# Minibinder substitutions against triosephosphate isomerase

The target was triosephosphate isomerase from the Microgenomates group.

Target sequence: MQYFIANWKQNFSLKEAQEWFSRFAPPSTKDQIIVATSHIHLGSITPSPQLSLAAQFVSPYDNGAHTGQIGAQQLRGLVDYCLVGHSETRKDLQETDQLVAQKVRLLQKANITPIVCLDLPYLESQIRVLLLELLEIKNLIFAYEPLSAIGTGQSESPQRANEIAFKITTLAHNRSLPILYGGSVDPFNVTDYLSQEYISGVLVGSASLDPEEFAKIIKPS

Starting minibinder, 63 residues: SEEEEDAEFARQLREKLANTIRRFIDAVENGGGEEAAEEAAELPRAILLTIGPLLDLERKANQ

Predicted starting complex, target first:
């Protein structure tokens, strides 16, 4: 089983999100299809066994006096997954390795699977913080998203991505963790990454904004 | 430096190990309800998982 994640980022009104789903014809597959929407879209879209929803953001705090934030317990029943540690969140909101670890702990307590985004500058430090803050690194997904490849049309080689994925499993002391590639993925290169031993799926940015293009990434012809 | 980062990580792992052992001993001696018992059941594995990285760092430092 492999993972295909559409990261919409900050896109779509509610009506446009509904139109995206009306146009999306998911290929017949046993793989997991995940759409990471904005919070305003959640609740208007019905998940299915092959189609799950993810949040793009979660509070590092439990429920309480945190005006403007959305907590993991509030997301229960709306999403099965949540992105944490995305490079854009780290940059725009000054998200630290420690804040990512707090989010992971709260998400797992809420039975939501974290999708932890990594890049080489903080890959090892983030995994070390997770080893310190969690009893065990398990029941989560890592997404390797090299900053040089995000939204540029330039991809890191599949062999290099696979080497980094192997390094992630080694640092995390868990060879069973799903590791995804999140560079510039399209229908022409996706199988080159998915054929790699340690890559269990892809995280797709700009190409996911077109539901027909995203369907071609899931089942390239 | 890598050596300074490794040394600080080893220090933090020793602190986690000590704290996890204390939590396990406390749970065994005092109890604490259903939630505490569930957490305590995971602590022996967490101890082992903390020892592994610490031993790797000690071996690396002695090369």
């Amino acid at each position: 089983m492999q993972y295909f994640i559409a990261n919409w980022k900050q896109n779509f009104s509610l009506k446009e999100a509904q139109e995206w789903f009306s146009r999306f014809a998911p290929p017949s597959t046993k793989d997991q299809i995940i759409v990471a929407t904005s919070h305003i879209h959640l609740g208007s879209i019905t998940p299915s066994p092959q189609l799950s929803l993810a949040a793009q953001f979660v509070s590092p705090y439990d429920n309480g006096a945190h005006t403007g934030q959305i907590g993991a317990q509030q997301l229960r029943g709306l999403v099965d997954y949540c992105l944490v540690g995305h490079s854009e969140t780290r940059k725009d909101l000054q998200e630290t390795d420690q804040l990512v670890a707090q989010k992971v702990r709260l998400l797992q307590k809420a039975n939501i699977t974290p999708i932890v985004c990594l890049d080489l500058p903080y890959l090892e430090s983030q995994i070390r913080v997770l080893l310190l803050e969690l009893l065990e690194i398990k029941n989560l997904i890592f997404a390797y998203e090299p900053l040089s490849a995000i939204g540029t049309g330039q991809s890191e080689s599949p062999q290099r991505a696979n080497e980094i994925a192997f390094k992630i499993t080694t640092l995390a002391h868990n060879r069973s963790l799903p590791i995804l590639y999140g560079g510039s993925v399209d229908p022409f290169n996706v199988t080159d990454y998915l054929s790699q031993e340690y890559i269990s799926g892809v995280l797709v940015g700009s190409a996911s904004l077109d539901p027909e293009e995203f369907a071609k990434i899931i089942k390239p012809s | 430096s890598e050596e300074e980062e490794d040394a600080e990580f080893a220090r933090q792992l020793r602190e986690k190990l000590a704290n996890t052992i204390r939590r396990f001993i406390d749970a065994v001696e005092n109890g604490g309800g259903e939630e505490a018992a569930e957490e305590a059941a995971e602590l022996p594995r967490a101890i082992l998982l903390t020892i592994g990285p610490l031993l790797d760092l000690e071996r690396k430092a002695n090369q």

All structures and binding outcomes described here were computed, not measured.

## Leu43Met

Leu43, in the binder's second helix, lay against the target's Leu135. With methionine in its place, predicted affinity was lower. Met43 made no lasting contact with the target, and the binder's nearby Ala46 also came away from Leu135. Branched leucine probably filled this hydrophobic spot better than a more flexible chain could. The starting sequence remained the working design.

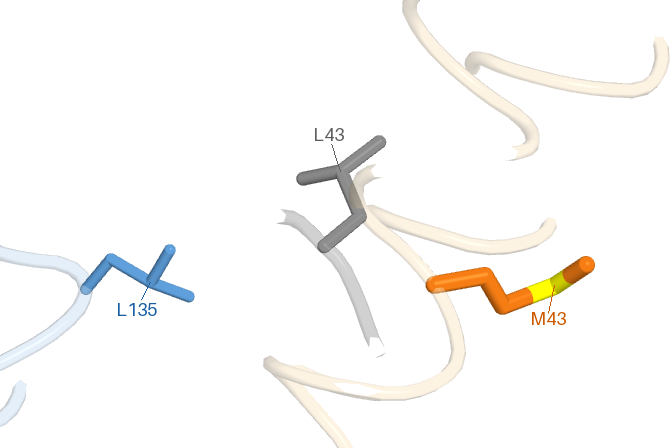
Leu43Met beside the target's Leu135, with the old side chain in gray, the new one in orange and the target in blue. These views use one predicted model apiece and draw its polar contacts as dashes; only those that persist from model to model count as bonds in the text.

## Phe9Met

In the binder's first helix, Phe9 rested on the target's Arg128 and Leu132. Substituting methionine made predicted affinity much lower, and the variant was dropped. No reliable bound arrangement emerged. Methionine is hydrophobic but lacks a flat ring, which may have been needed to cover both the leucine and the arginine side chain.

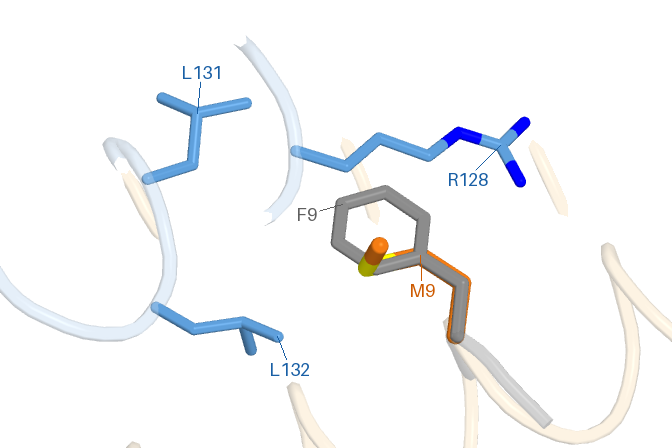
Phe9Met, overlaid on the earlier design's pose, with the target's Arg128, Leu131 and Leu132.

## Glu42Val and Leu49Trp

This variant changed the binder's second helix at Glu42, which grazed the target's Leu135, and at Leu49, which leaned on the target's Glu136. Predicted affinity was lower, so neither substitution was kept. The binder's placement was uncertain. Valine is a poor helix former and tryptophan is bulky, but their effects could not be separated.

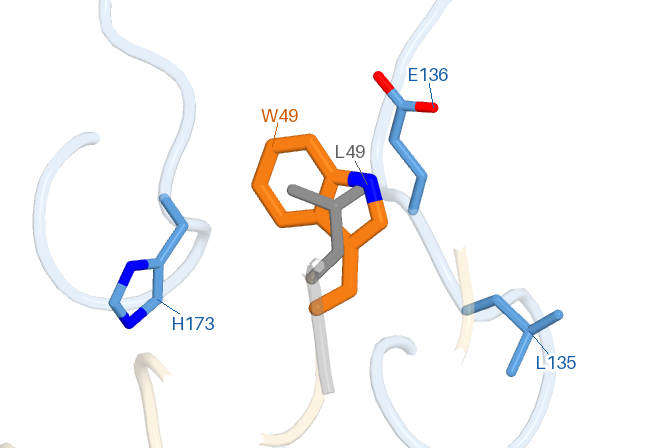
Leu49Trp with the target's Leu135, Glu136 and His173.

## Glu5Arg

Glu5, early in the binder's first helix, only brushed the target's Arg128. Reversing its charge gave lower predicted affinity, and the glutamate stayed. The modelled complex was too uncertain for contacts to be read, though repulsion between the new arginine and Arg128 was a plausible cause.

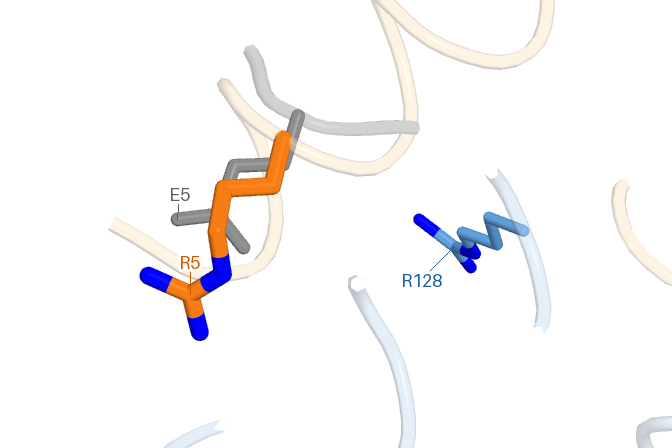
Glu5Arg near the target's Arg128.

## Phe9Trp

Tryptophan replaced the binder's Phe9, putting a larger ring system where phenylalanine met the target's Arg128 and Leu132. Predicted affinity was far lower, and no dependable binding mode was found. Aromatic character alone was not enough. Since methionine had also fared badly, the site seemed sensitive to size and shape, and Phe9 was retained.

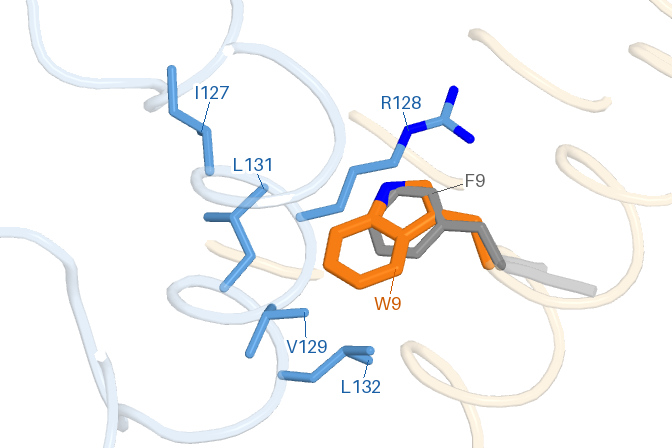
Phe9Trp, overlaid on the earlier design's pose, among the target's Ile127, Arg128, Val129, Leu131 and Leu132.

## Gly52Ser

Gly52, in the binder's second helix, made only glancing contact with the target's His173. Serine here gave higher predicted affinity, and the variant became the working design. Ser52 touched His173 just as lightly, so the contacts did not explain the gain. Replacing a very flexible glycine may have steadied the helix.

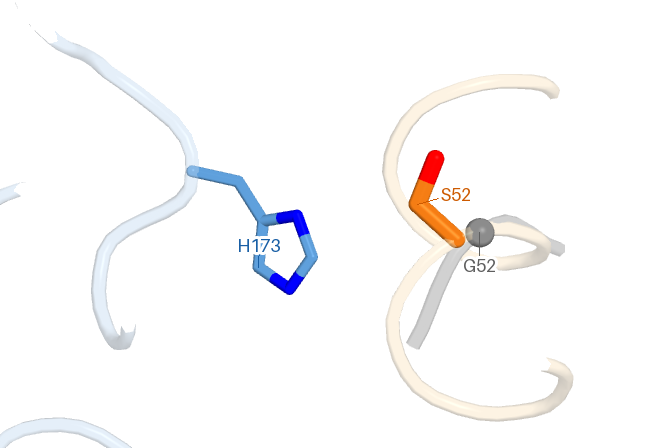
Gly52Ser next to the target's His173.

## Pro44Phe

The binder's Pro44 sat within the second helix and had no persistent contact with the target. Predicted affinity was higher with phenylalanine, which was carried forward alongside Ser52. Phe44 did not engage the target either, but the binder's Glu42 now settled against the target's Leu135. The benefit was probably indirect: proline cannot donate a backbone hydrogen bond, and removing it may have let the helix present its neighbors better.

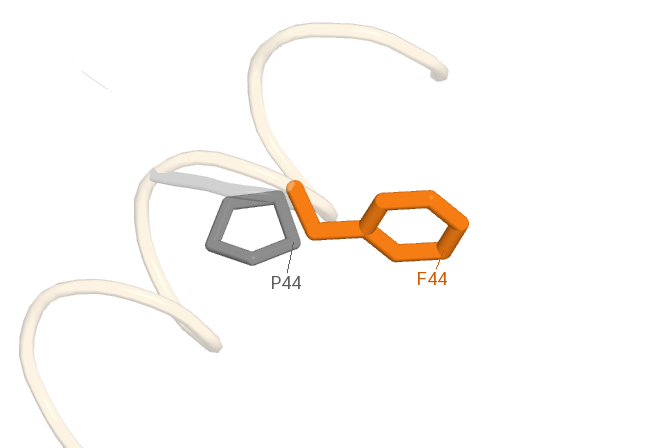
Pro44Phe, with no target residue close enough to be drawn.

## Arg45His and Lys60Gly

In the binder's second helix, Arg45 lay along the target's Glu136 and formed a salt bridge with it, while Lys60 sat near the like-charged Arg128 of the target. Changing them to histidine and glycine left predicted affinity much lower, and both were discarded. The variant could not be placed on the target with confidence. Loss of the salt bridge, a helix loosened by glycine, or both may have outweighed any relief from repulsion.

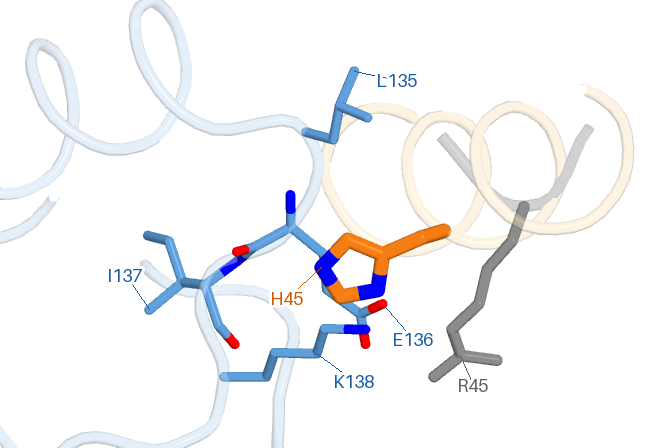
Arg45His, overlaid on the earlier design's pose, with the target's Leu135, Glu136, Ile137 and Lys138.

## Gln12Met

Gln12, in the binder's first helix, pressed against the target's Leu132. The methionine variant had far lower predicted affinity and was set aside. Met12 left Leu132 and only skimmed the target's Leu131 and His173, while the binder's Arg45 lost its packing with the target's Glu136. This suggested that the binder had shifted, and showed that a more hydrophobic residue need not sit better beside a leucine.

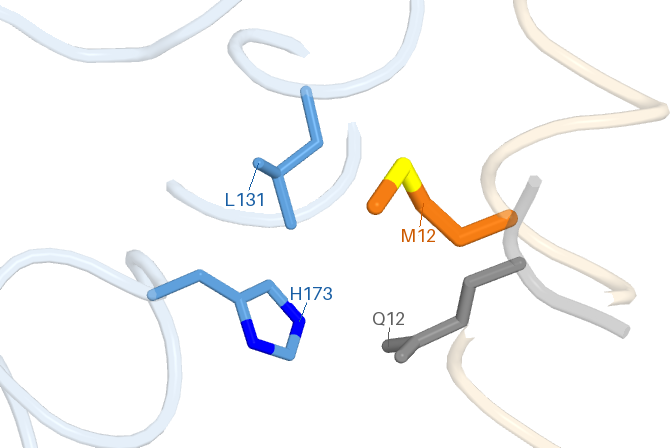
Gln12Met with the target's Leu131 and His173, the earlier binder overlaid on the variant's pose.

## Leu49Asn and Pro53Ile

These substitutions lay a turn apart in the binder's second helix, where Leu49 contacted the target's Glu136 and Pro53 its His173. Together they gave higher predicted affinity, and both entered the working design.

Ile53 reached the target's Leu131 as well as His173, whereas Asn49 only lightly touched Glu136 and His173. The binder's Lys16 gained a hydrogen bond to the backbone of the target's Leu135, and its Glu42 formed a salt bridge with the target's Lys138. In exchange, the binder's Ser52 lost contact with His173, and its Arg45 no longer lay along Glu136 and came near the like-charged Lys138. Wider hydrophobic coverage and removal of another helical proline may have helped, but neither substitution could be credited alone.

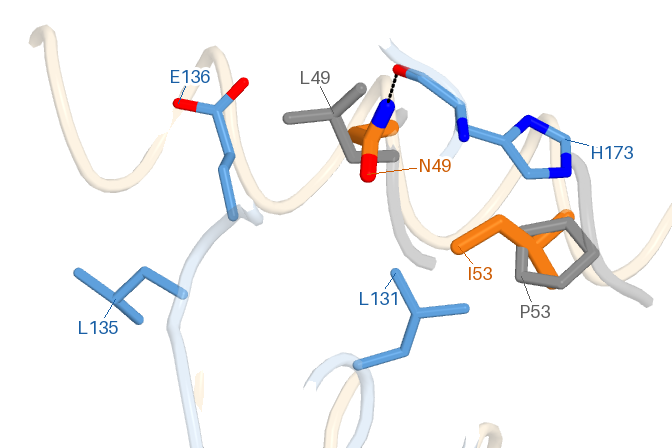
Pro53Ile and Leu49Asn with the target's Leu131, Leu135, Glu136 and His173.

## Phe9Leu

By now the binder's Phe9 spanned the target's Arg128, Leu131 and Leu132. With leucine, predicted affinity was lower, and phenylalanine stayed. Leu9 held Arg128 and Leu132 but did not reach Leu131. The binder's Ile53 also lost Leu131, and its Glu42 lost the salt bridge to the target's Lys138. A new bridge from the binder's Glu5 to Arg128 did not compensate. Leucine was probably too small to stand in for the ring.

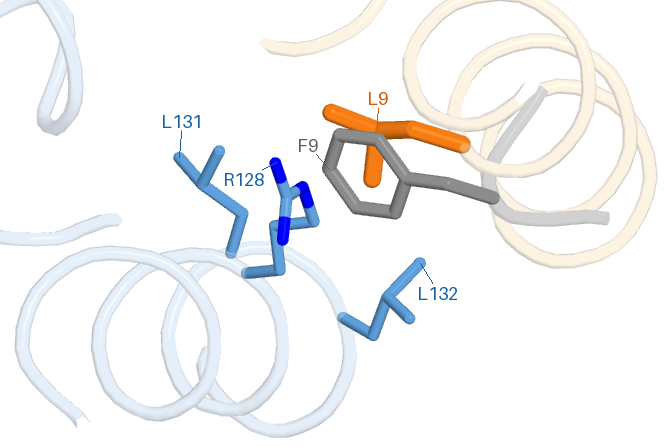
Phe9Leu against the target's Arg128, Leu131 and Leu132.

## Asp6Gln

Asp6, in the binder's first helix, formed a salt bridge with the target's Arg128. Exchanging it for neutral glutamine resulted in much lower predicted affinity, so the aspartate was kept. Gln6 made only slight contact with Arg128. The charge pair apparently anchored this end of the helix in a way that a polar amide could not.

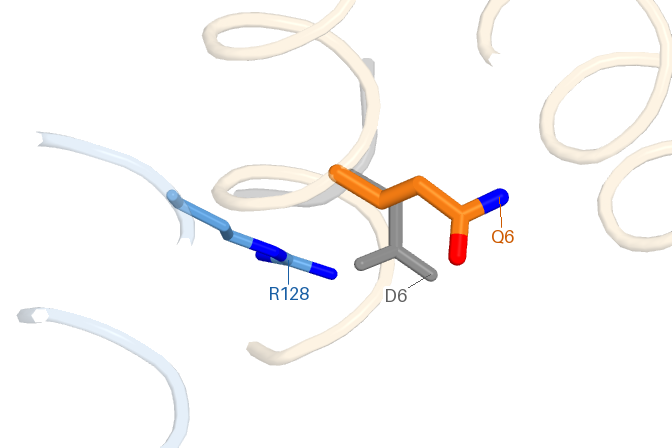
Asp6Gln beside the target's Arg128.

## Ala46Val and Lys60Tyr

The binder's Ala46, in the second helix, sat against the target's Leu135, and its Lys60 was still near the target's Arg128. Predicted affinity for the double variant was far lower, and it was not carried forward. Val46 contacted both Leu135 and the target's Glu136, while Tyr60 made no stable contact. The binder's Lys16 came off the target's Leu132, its Asp56 lost a hydrogen bond to the target's His173, and its Glu42 approached the like-charged Glu136. Valine may have crowded a close fit, although tyrosine could also have contributed.

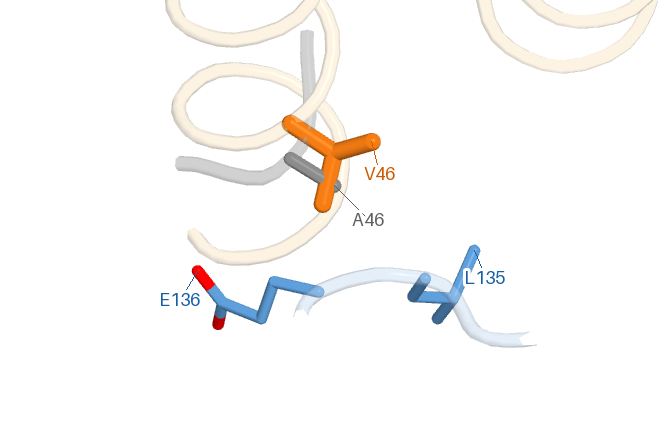
Ala46Val with the target's Leu135 and Glu136.

## Phe9Arg

This variant put arginine in place of the binder's Phe9, which covered the target's Arg128, Leu131 and Leu132. Much lower predicted affinity followed, with no trustworthy model of the complex, and the working design was unchanged. A positive charge probably suited neither the leucines nor Arg128.

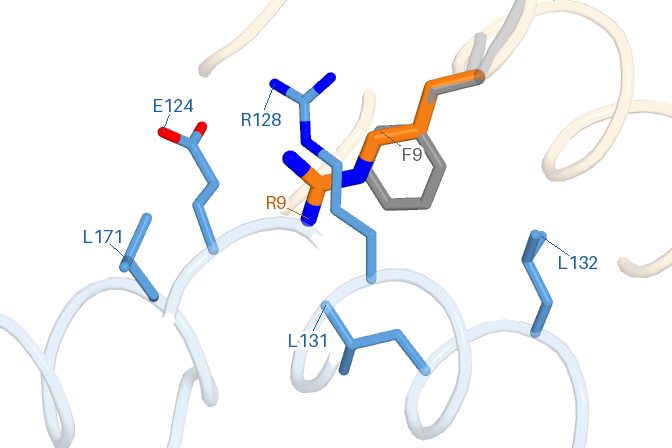
Phe9Arg, overlaid on the earlier design's pose, with the target's Glu124, Arg128, Leu131, Leu132 and Leu171.

## Leu13Phe

Leu13, a turn beyond Phe9 in the binder's first helix, nestled against the target's Leu132. Enlarging it to phenylalanine made predicted affinity far lower, so leucine remained. Phe13 touched more of the target, adding Arg128 and Leu131, but the binder's Lys16 traded its hydrogen bond to the Leu135 backbone for one to Leu132. The ring may have disturbed the helix's seating despite its broader contact.

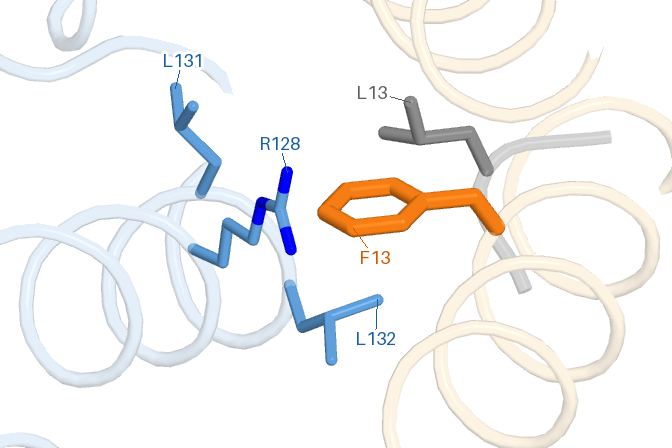
Leu13Phe with the target's Arg128, Leu131 and Leu132.

## Glu42Gln and Ala46Tyr

The binder's Glu42 and Ala46 both rested on the target's Leu135, and Glu42 also paired with the target's Lys138. With glutamine and tyrosine, predicted affinity was much lower, and neither was adopted. Tyr46 still met Leu135, but Gln42 merely brushed it and had no salt bridge. The binder's Lys16 lost its hydrogen bonds to the target backbone at Leu131, Leu134 and Leu135. Tyrosine may have wedged the surfaces apart, though the lost charge could have mattered too.

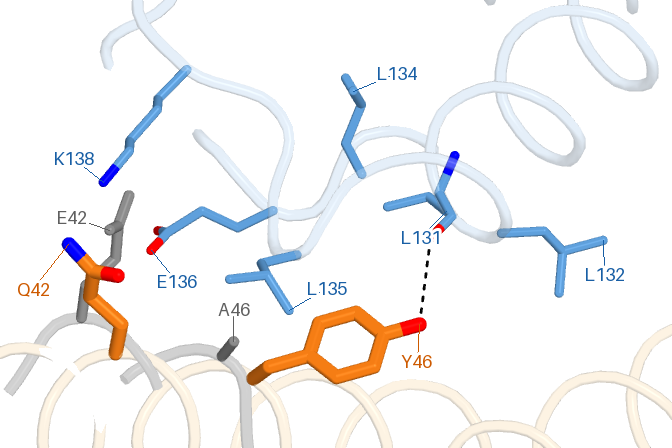
Ala46Tyr and Glu42Gln with the target's Leu131, Leu132, Leu134, Leu135, Glu136 and Lys138.

## Ile53His

The binder's Ile53 lay across the target's Leu131 and His173. Histidine gave lower predicted affinity, and isoleucine was retained. His53 kept both contacts and, like the binder's Ser52, hydrogen-bonded to His173, while the binder's Asp6 came near the target's like-charged Glu124. The new bonds may not have repaid the cost of taking a polar ring out of water and setting it against Leu131.

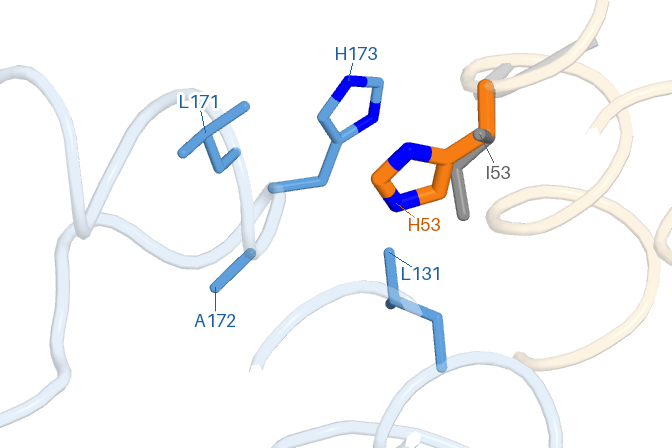
Ile53His with the target's Leu131, Leu171, Ala172 and His173.

## The resulting design

The best design combined Pro44Phe, Leu49Asn, Gly52Ser and Pro53Ile, all in the second helix. Its predicted affinity was far higher than that of the start, and its interface was modelled with confidence.

Final sequence: SEEEEDAEFARQLREKLANTIRRFIDAVENGGGEEAAEEAAELFRAILNTISILLDLERKANQ

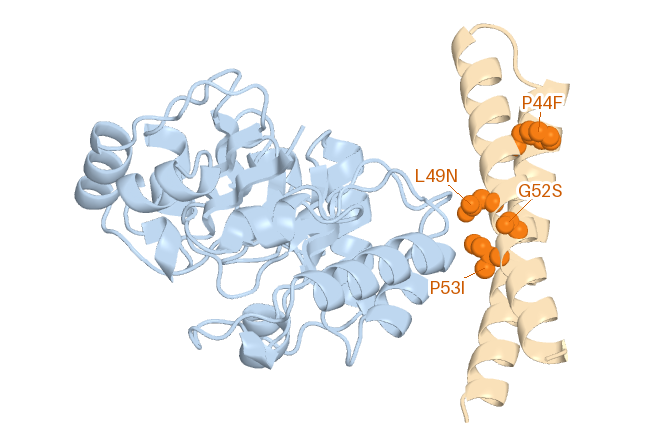
The final complex, with the target in pale blue, the binder in pale orange and the side chains that differ from the start as orange spheres.

## What this target wants from a binder

The predictions favored closely fitted hydrophobic cover over the target's Leu131, Leu132 and Leu135, flanked by charge pairs. On the binder's first helix, that meant phenylalanine at 9, glutamine at 12 and leucine at 13 around Leu132, with aspartate at 6 for the target's Arg128. The binder's Lys16, never substituted, hydrogen-bonded to the target backbone at Leu131, Leu134 and Leu135.

On the second helix, the predictions favored leucine at 43 against Leu135 and isoleucine over histidine at 53, by the target's Leu131 and His173. The binder's Asp56, also untested, hydrogen-bonded to His173. Glutamate at 42, facing the target's Lys138, and a small alanine at 46 appeared worth keeping, although both were changed only in double variants. Replacing Pro44 and Gly52 helped, possibly through helix structure.

The predictions disfavored positive charge at binder positions 5 and 9, loss of the acid at 6, every tested replacement for Phe9, and extra bulk at 13 and probably 46. Added contacts or hydrogen bonds did not by themselves mean higher predicted affinity.